The target is a DUF1579 domain-containing protein from Actinomycetes, possibly a single domain of it: MDDELRRLDRLTGTWKVTGGVTGTTTYEWLDGGHFLVQRGVLDHDGHRVSMTEIIGRDHPFGEEPGTEIKARAYDADGNTLDYVYELDGDTLTIWGGFKGSPGYFRGTFDATGDRLTGDWVYPGGGYHAEMERIA

The starting binder is a nanobody: QVQLQESGGGLVQPGGSLRLSCIASGRILDSEFVGWFRQVPGKERTFVSGIDWKDGSTYYVNSVKGRFTISRDRAKNTVYLQMNSLKPEDTAVYYCAAGRLFSSDLYWGQGTQVTVSS

Predicted starting complex, target first:
Amino acid sequence: MDDELRRLDRLTGTWKVTGGVTGTTTYEWLDGGHFLVQRGVLDHDGHRVSMTEIIGRDHPFGEEPGTEIKARAYDADGNTLDYVYELDGDTLTIWGGFKGSPGYFRGTFDATGDRLTGDWVYPGGGYHAEMERIA
Amino acid sequence: QVQLQESGGGLVQPGGSLRLSCIASGRILDSEFVGWFRQVPGKERTFVSGIDWKDGSTYYVNSVKGRFTISRDRAKNTVYLQMNSLKPEDTAVYYCAAGRLFSSDLYWGQGTQVTVSS
């Protein structure tokens, strides 16, 4: 089945992150295959933060699943951050809060699928990020 | 808690114009944005346009760029959406919303219907 959520399987594994932030992150599916979990430790300008993110479609009990791939991240500073994921071919877009947001990540997988290169963009700032699969 | 009230919706022919207003009762924080979302029956709300409350920077989705203009009046606690060259595809309930980027805790108005029909 050609399902956008299942195509995020390209993220599974452990990645070394470099660029404007540095560290390591891991993606794995929860049992049942409906939610992808990211767990990472990233350093941005000397501030090191661990985080967990749950990625998938909303499915209110007793209703049909939503169509957007949504995510919520929980970090060690106690922040909750919301995202919308889109994967179009090799291009991954992660919208901050809602689709079309002025805050977003956009990156492209290389031909091997083992490298993802892109940028976070937001009002007043942004940074370049590169991810290389190491396991 | 800040309440948002939209007005200015209505029925208009293709190619026509409407101006939506969103009046806030209470303080909008300098760290927040105010924006417009729209919803077609049976679909989720989608972002249309937003404005940074502090510096007035504006944001638009591609489908409305060049046709819609967002502005704000800080003294009146009001945000406007000027909608020109309206198309049937713009038909929706338009919601004003405010809050911080990267947050699901936006606060919303009640919505105003815009119908573009020949």

The site combines target strand residues, including R72, T80 to Y83, G96, G103, W120 and Y122, with loops carrying E68, F98 to P102, and P123. Residues are numbered sequentially along each chain, without an antibody numbering scheme. All structures and changes in binding described here are predictions, with no measurement behind them.

## Variant 1: F33L

What happens when the binder's F33, in CDR1, becomes leucine?

Result: Predicted binding is about the same. The phenylalanine rests against target F98, whereas the leucine meets target P102 instead. Binder L101 also loses touch with F98, and binder S104 drops its hydrogen bond to target R72. The starting design remains the current lead.

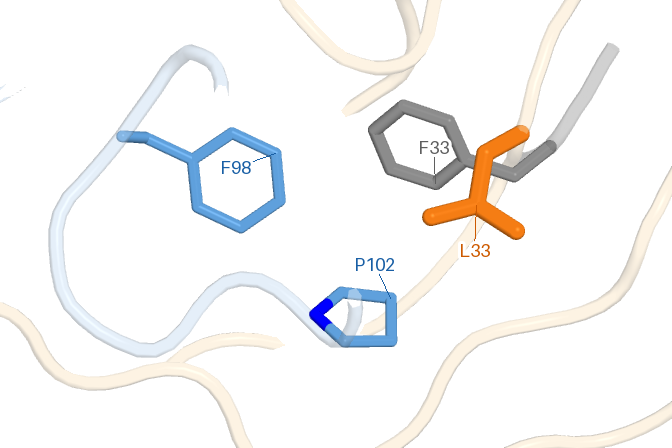
F33L beside target F98 and P102, with the old side chain gray, the new one orange and target residues blue. Throughout, dashed lines are the polar contacts of just the one model drawn; the text counts only contacts that most of the models share.

## Variant 2: S104N

How does asparagine compare with serine at binder position 104, in CDR3?

Result: The variant ranks about level with the current lead and is not kept. Serine hydrogen-bonds to target R72 and D82, while asparagine only grazes T80 and D82. Those bonds apparently contribute little on balance.

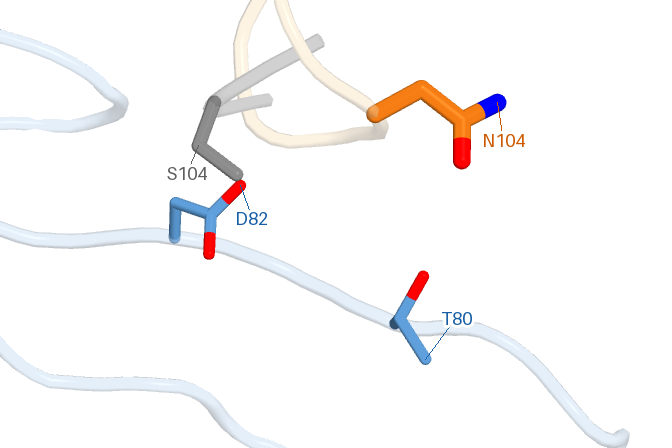
S104N near target T80 and D82, with the old binder laid onto the new pose.

## Variant 3: L101M

What does methionine do in place of the binder's CDR3 residue L101?

Result: L101M is predicted to diminish binding, so leucine stays. It lies against target F98, P102 and P123, a nonpolar patch of rings. Methionine is also nonpolar, but longer and more flexible, which may suit the patch less well. Its pose is too uncertain to confirm this.

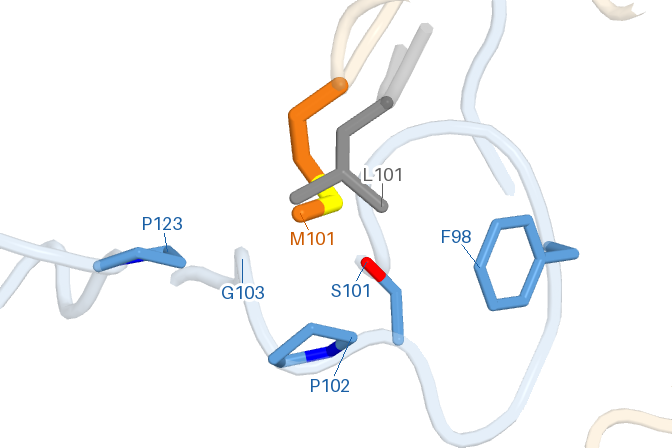
L101M with target F98, P102 and P123 among the surrounding residues.

## Variant 4: F102I

What follows from replacing the binder's F102, in CDR3, with isoleucine?

Result: The predicted effect is negative, and the mutation is dropped. The phenylalanine sits against target Y83, G96, G103 and W120, and its backbone hydrogen-bonds to that of D82. Glycines leave room for a flat ring, which a branched side chain may fill poorly, though no reliable pose emerges for isoleucine.

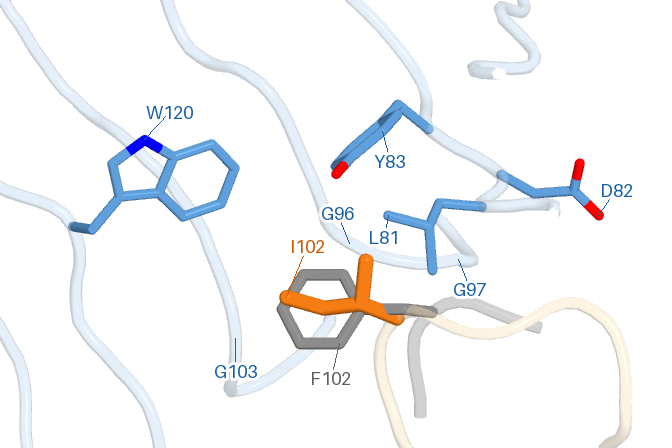
F102I among target D82, Y83, G96, G103 and W120.

## Variant 5: F102K

How does lysine fare at the same binder position?

Result: This variant ranks far worse and is discarded. Its placement is uncertain, but a likely explanation is that it removes the ring and brings a charge, costly to bury, to the nonpolar surface around target Y83 and W120.

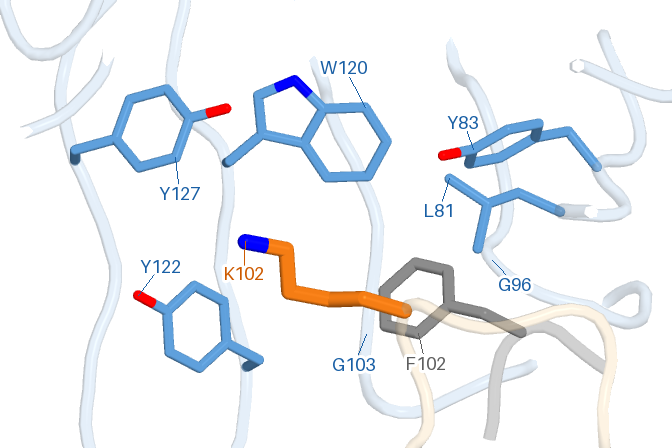
F102K with target Y83, G96, G103, W120 and Y122.

## Variant 6: F102S

What if binder F102 becomes a small, polar serine?

Result: F102S is expected to reduce affinity, so the current lead stands. Again there is no dependable pose. Serine probably leaves the space between target Y83 and W120 unfilled, and all three substitutions are consistent with a preference for a large aromatic group.

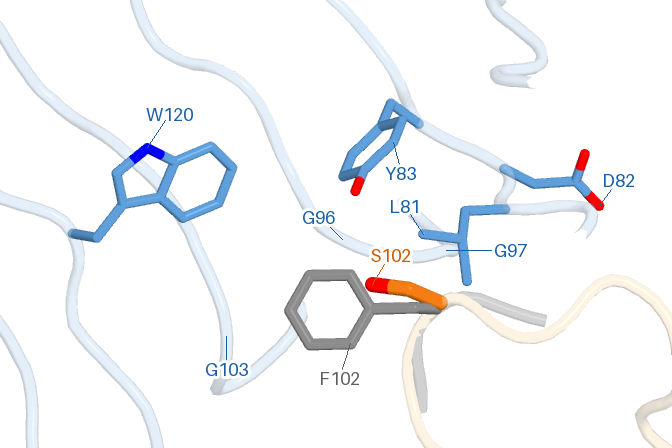
F102S near target Y83, G96, G103 and W120.

## Variant 7: F33I

What is the effect of isoleucine at binder position 33?

Result: Predicted binding is essentially unchanged, and the mutation is set aside. Isoleucine gives up the contact with target F98 and finds no steady replacement. The L101 contact with F98 and the S104 bond to R72 also disappear. In this background, position 33 seems to add little.

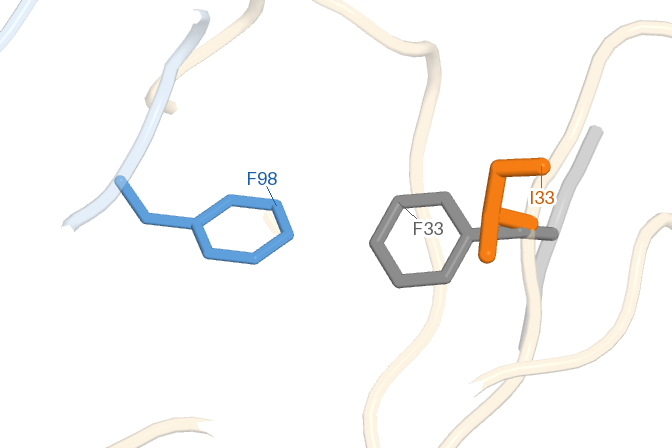
F33I beside target F98.

## Variant 8: D52M

What happens when the binder's D52, in CDR2, becomes methionine?

Result: D52M is predicted to boost binding and becomes the current lead. Aspartate has no steady contact with the target, but methionine reaches P123, which binder Y59 and L101 already touch. The gain plausibly comes from extra nonpolar packing on the proline ring, from removing a nearby charge, or both. In this design, binder F33 touches target P102 as well as F98.

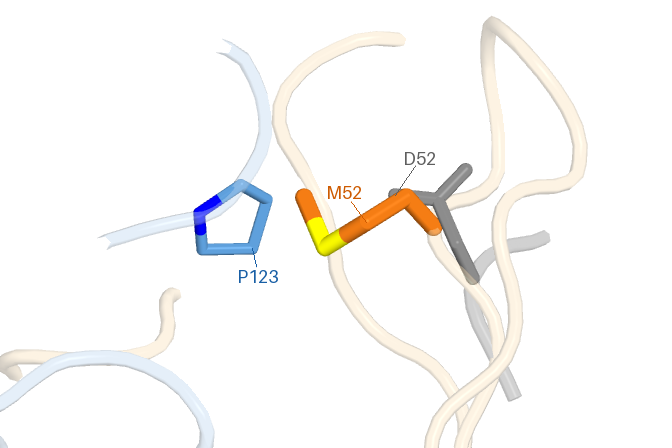
D52M next to target P123.

## Variant 9: L101I

With M52 in place, how does isoleucine compare with the binder's L101?

Result: The predicted effect is neutral, and leucine is retained. Isoleucine keeps the contacts with target P102 and P123 but loses F98. This suggests that a compact, branched side chain against the prolines matters more here than reaching F98.

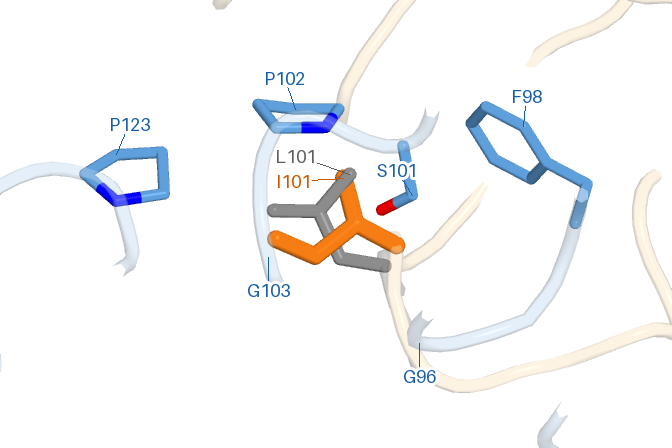
L101I with target F98, P102 and P123.

## Variant 10: Y59R

What does arginine do in place of the binder's CDR2 residue Y59?

Result: The variant is predicted to bind worse and is not adopted. Tyrosine lies against target P102 and P123, while arginine merely brushes P102. Binder L101, F102 and S104 also lose their links to target F98, G103 and R72, respectively. Aromatic rings stack well on proline, and a flexible, charged chain is probably a poor substitute.

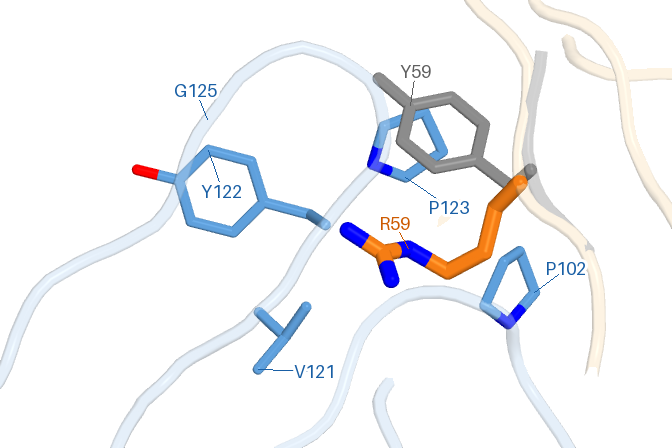
Y59R near target P102, Y122 and P123, with the old binder laid onto the new pose.

## Variant 11: F33Y

What follows from adding a hydroxyl to binder F33, making it tyrosine?

Result: F33Y ranks worse than the current lead and is left behind. Tyrosine still touches target F98 and P102, but binder F47 and L101 both lose F98, and S104 loses its bond to R72. The hydroxyl may disturb the packing around F98. The F47 loss is the more telling, since the other losses also occur in neutral variants.

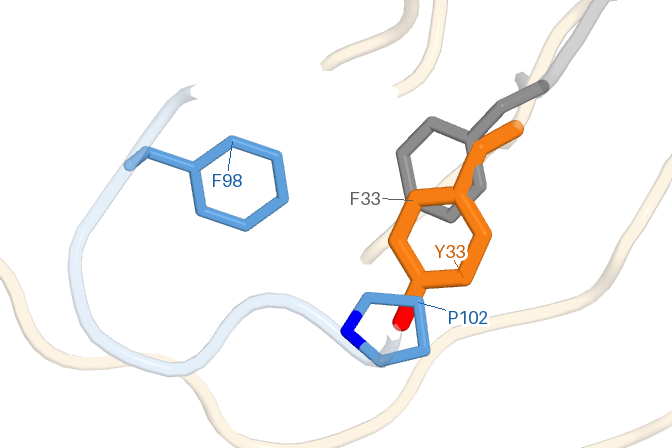
F33Y with target F98 and P102.

## Variant 12: S103D

How does an acidic residue fare in place of the binder's S103, in CDR3?

Result: No clear change in affinity is expected, and serine stays. It only skims target D82, and aspartate similarly skims T80 and L81. Neighbouring binder S104 trades its packing and backbone bond with D82 for packing and hydrogen bonds with T80. This stretch seems able to meet the strand in more than one way.

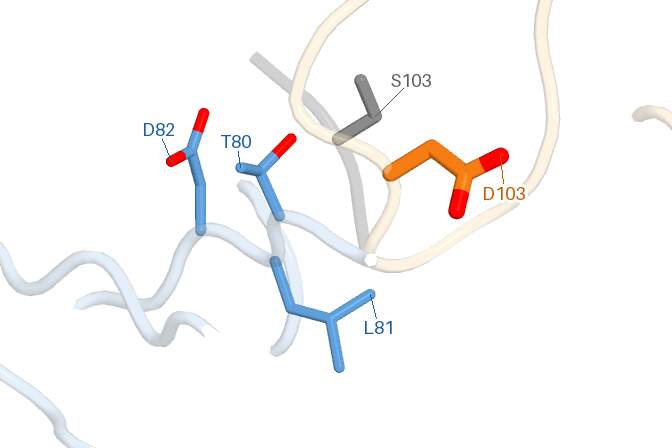
S103D alongside target T80, L81 and D82.

## Variant 13: S104A

What if binder S104 loses its hydroxyl and becomes alanine?

Result: The variant ranks about the same and is not carried forward. Alanine still rests on target D82 and keeps the backbone hydrogen bond, but the side-chain bonds to R72 and D82 are gone, as is binder L101's contact with F98. Together with S104N, this suggests the hydroxyl is dispensable.

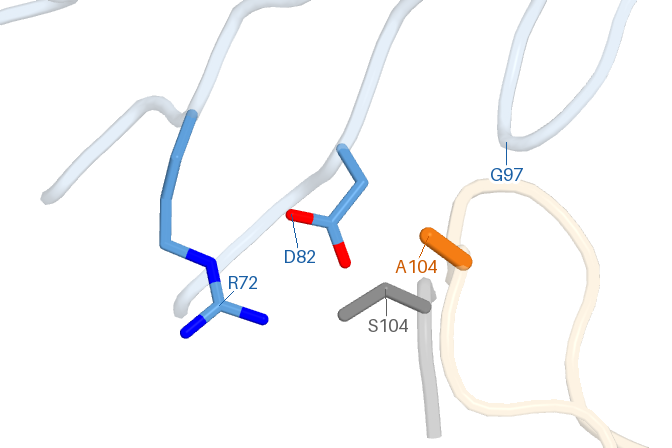
S104A with target R72, D82 and G97.

## Variant 14: L101R

What is the effect of arginine at binder position 101?

Result: The predicted effect is strongly negative, so the current lead is unchanged. Leucine's packing on target F98, P102 and P123 gives way to glancing contact with Y122 and P123. Binder F102 also loses target G103, and S104 its bond to R72. A long, charged side chain probably cannot settle on this nonpolar patch.

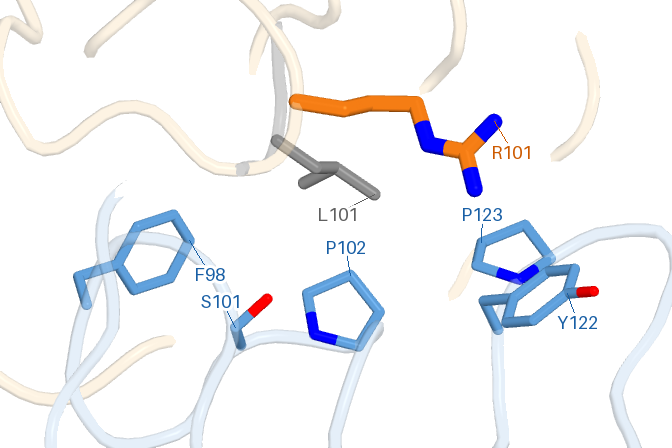
L101R near target F98, P102, Y122 and P123.

## Variant 15: F33L

How does leucine at binder position 33 fare alongside M52?

Result: F33L is now expected to enhance affinity, and it joins the current lead. Like the phenylalanine it replaces, leucine touches both target F98 and P102, whereas in variant 1 it reached only P102. Binder L101 again loses F98, and S104 its bond to R72. The contacts alone do not explain the gain, but the two tests differ only by D52M, so leucine's benefit appears to depend on that mutation.

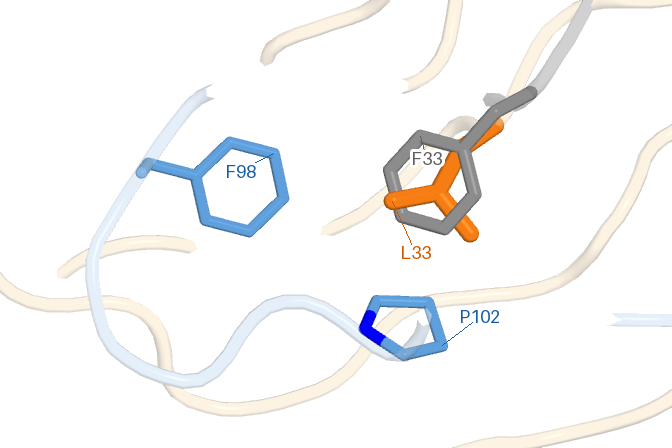
F33L against target F98 and P102.

## The resulting design

The best design overall carries D52M and F33L: QVQLQESGGGLVQPGGSLRLSCIASGRILDSELVGWFRQVPGKERTFVSGIMWKDGSTYYVNSVKGRFTISRDRAKNTVYLQMNSLKPEDTAVYYCAAGRLFSSDLYWGQGTQVTVSS

It is predicted to bind far better than the starting nanobody, with moderate confidence in the modelled interface.

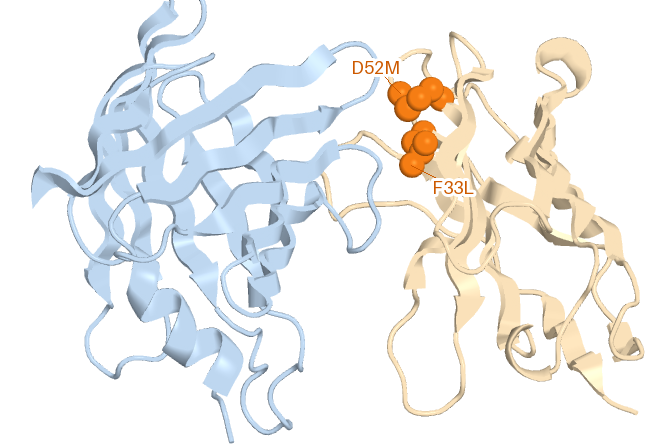
The final complex, with the target pale blue, the binder pale orange and the side chains that differ from the start as orange spheres.

## What this target wants from a binder

The predictions favor nonpolar coverage of two areas. One, formed by target Y83, G96, G103 and W120, prefers phenylalanine at binder position 102 over every substitute tried. The other, spanning target F98, P102 and P123, favors leucine or isoleucine at binder position 101, tyrosine at 59, methionine at 52 and, with that methionine, leucine at 33.

Binder F37, F47 and L106 also surround target F98, binder D105 forms a salt bridge with target R72 while lying near the like-charged D82, and binder E44 sits near the like-charged target E68. None of these positions is varied, so their value is unknown. Binder positions 103 and 104 tolerate the changes tried, without predicted gain.

The predictions argue against positive charge at binder positions 59, 101 and 102, against removing the ring at 102, and against methionine at 101 or tyrosine at 33. They also favor revisiting a neutral mutation once another residue at the same patch has changed.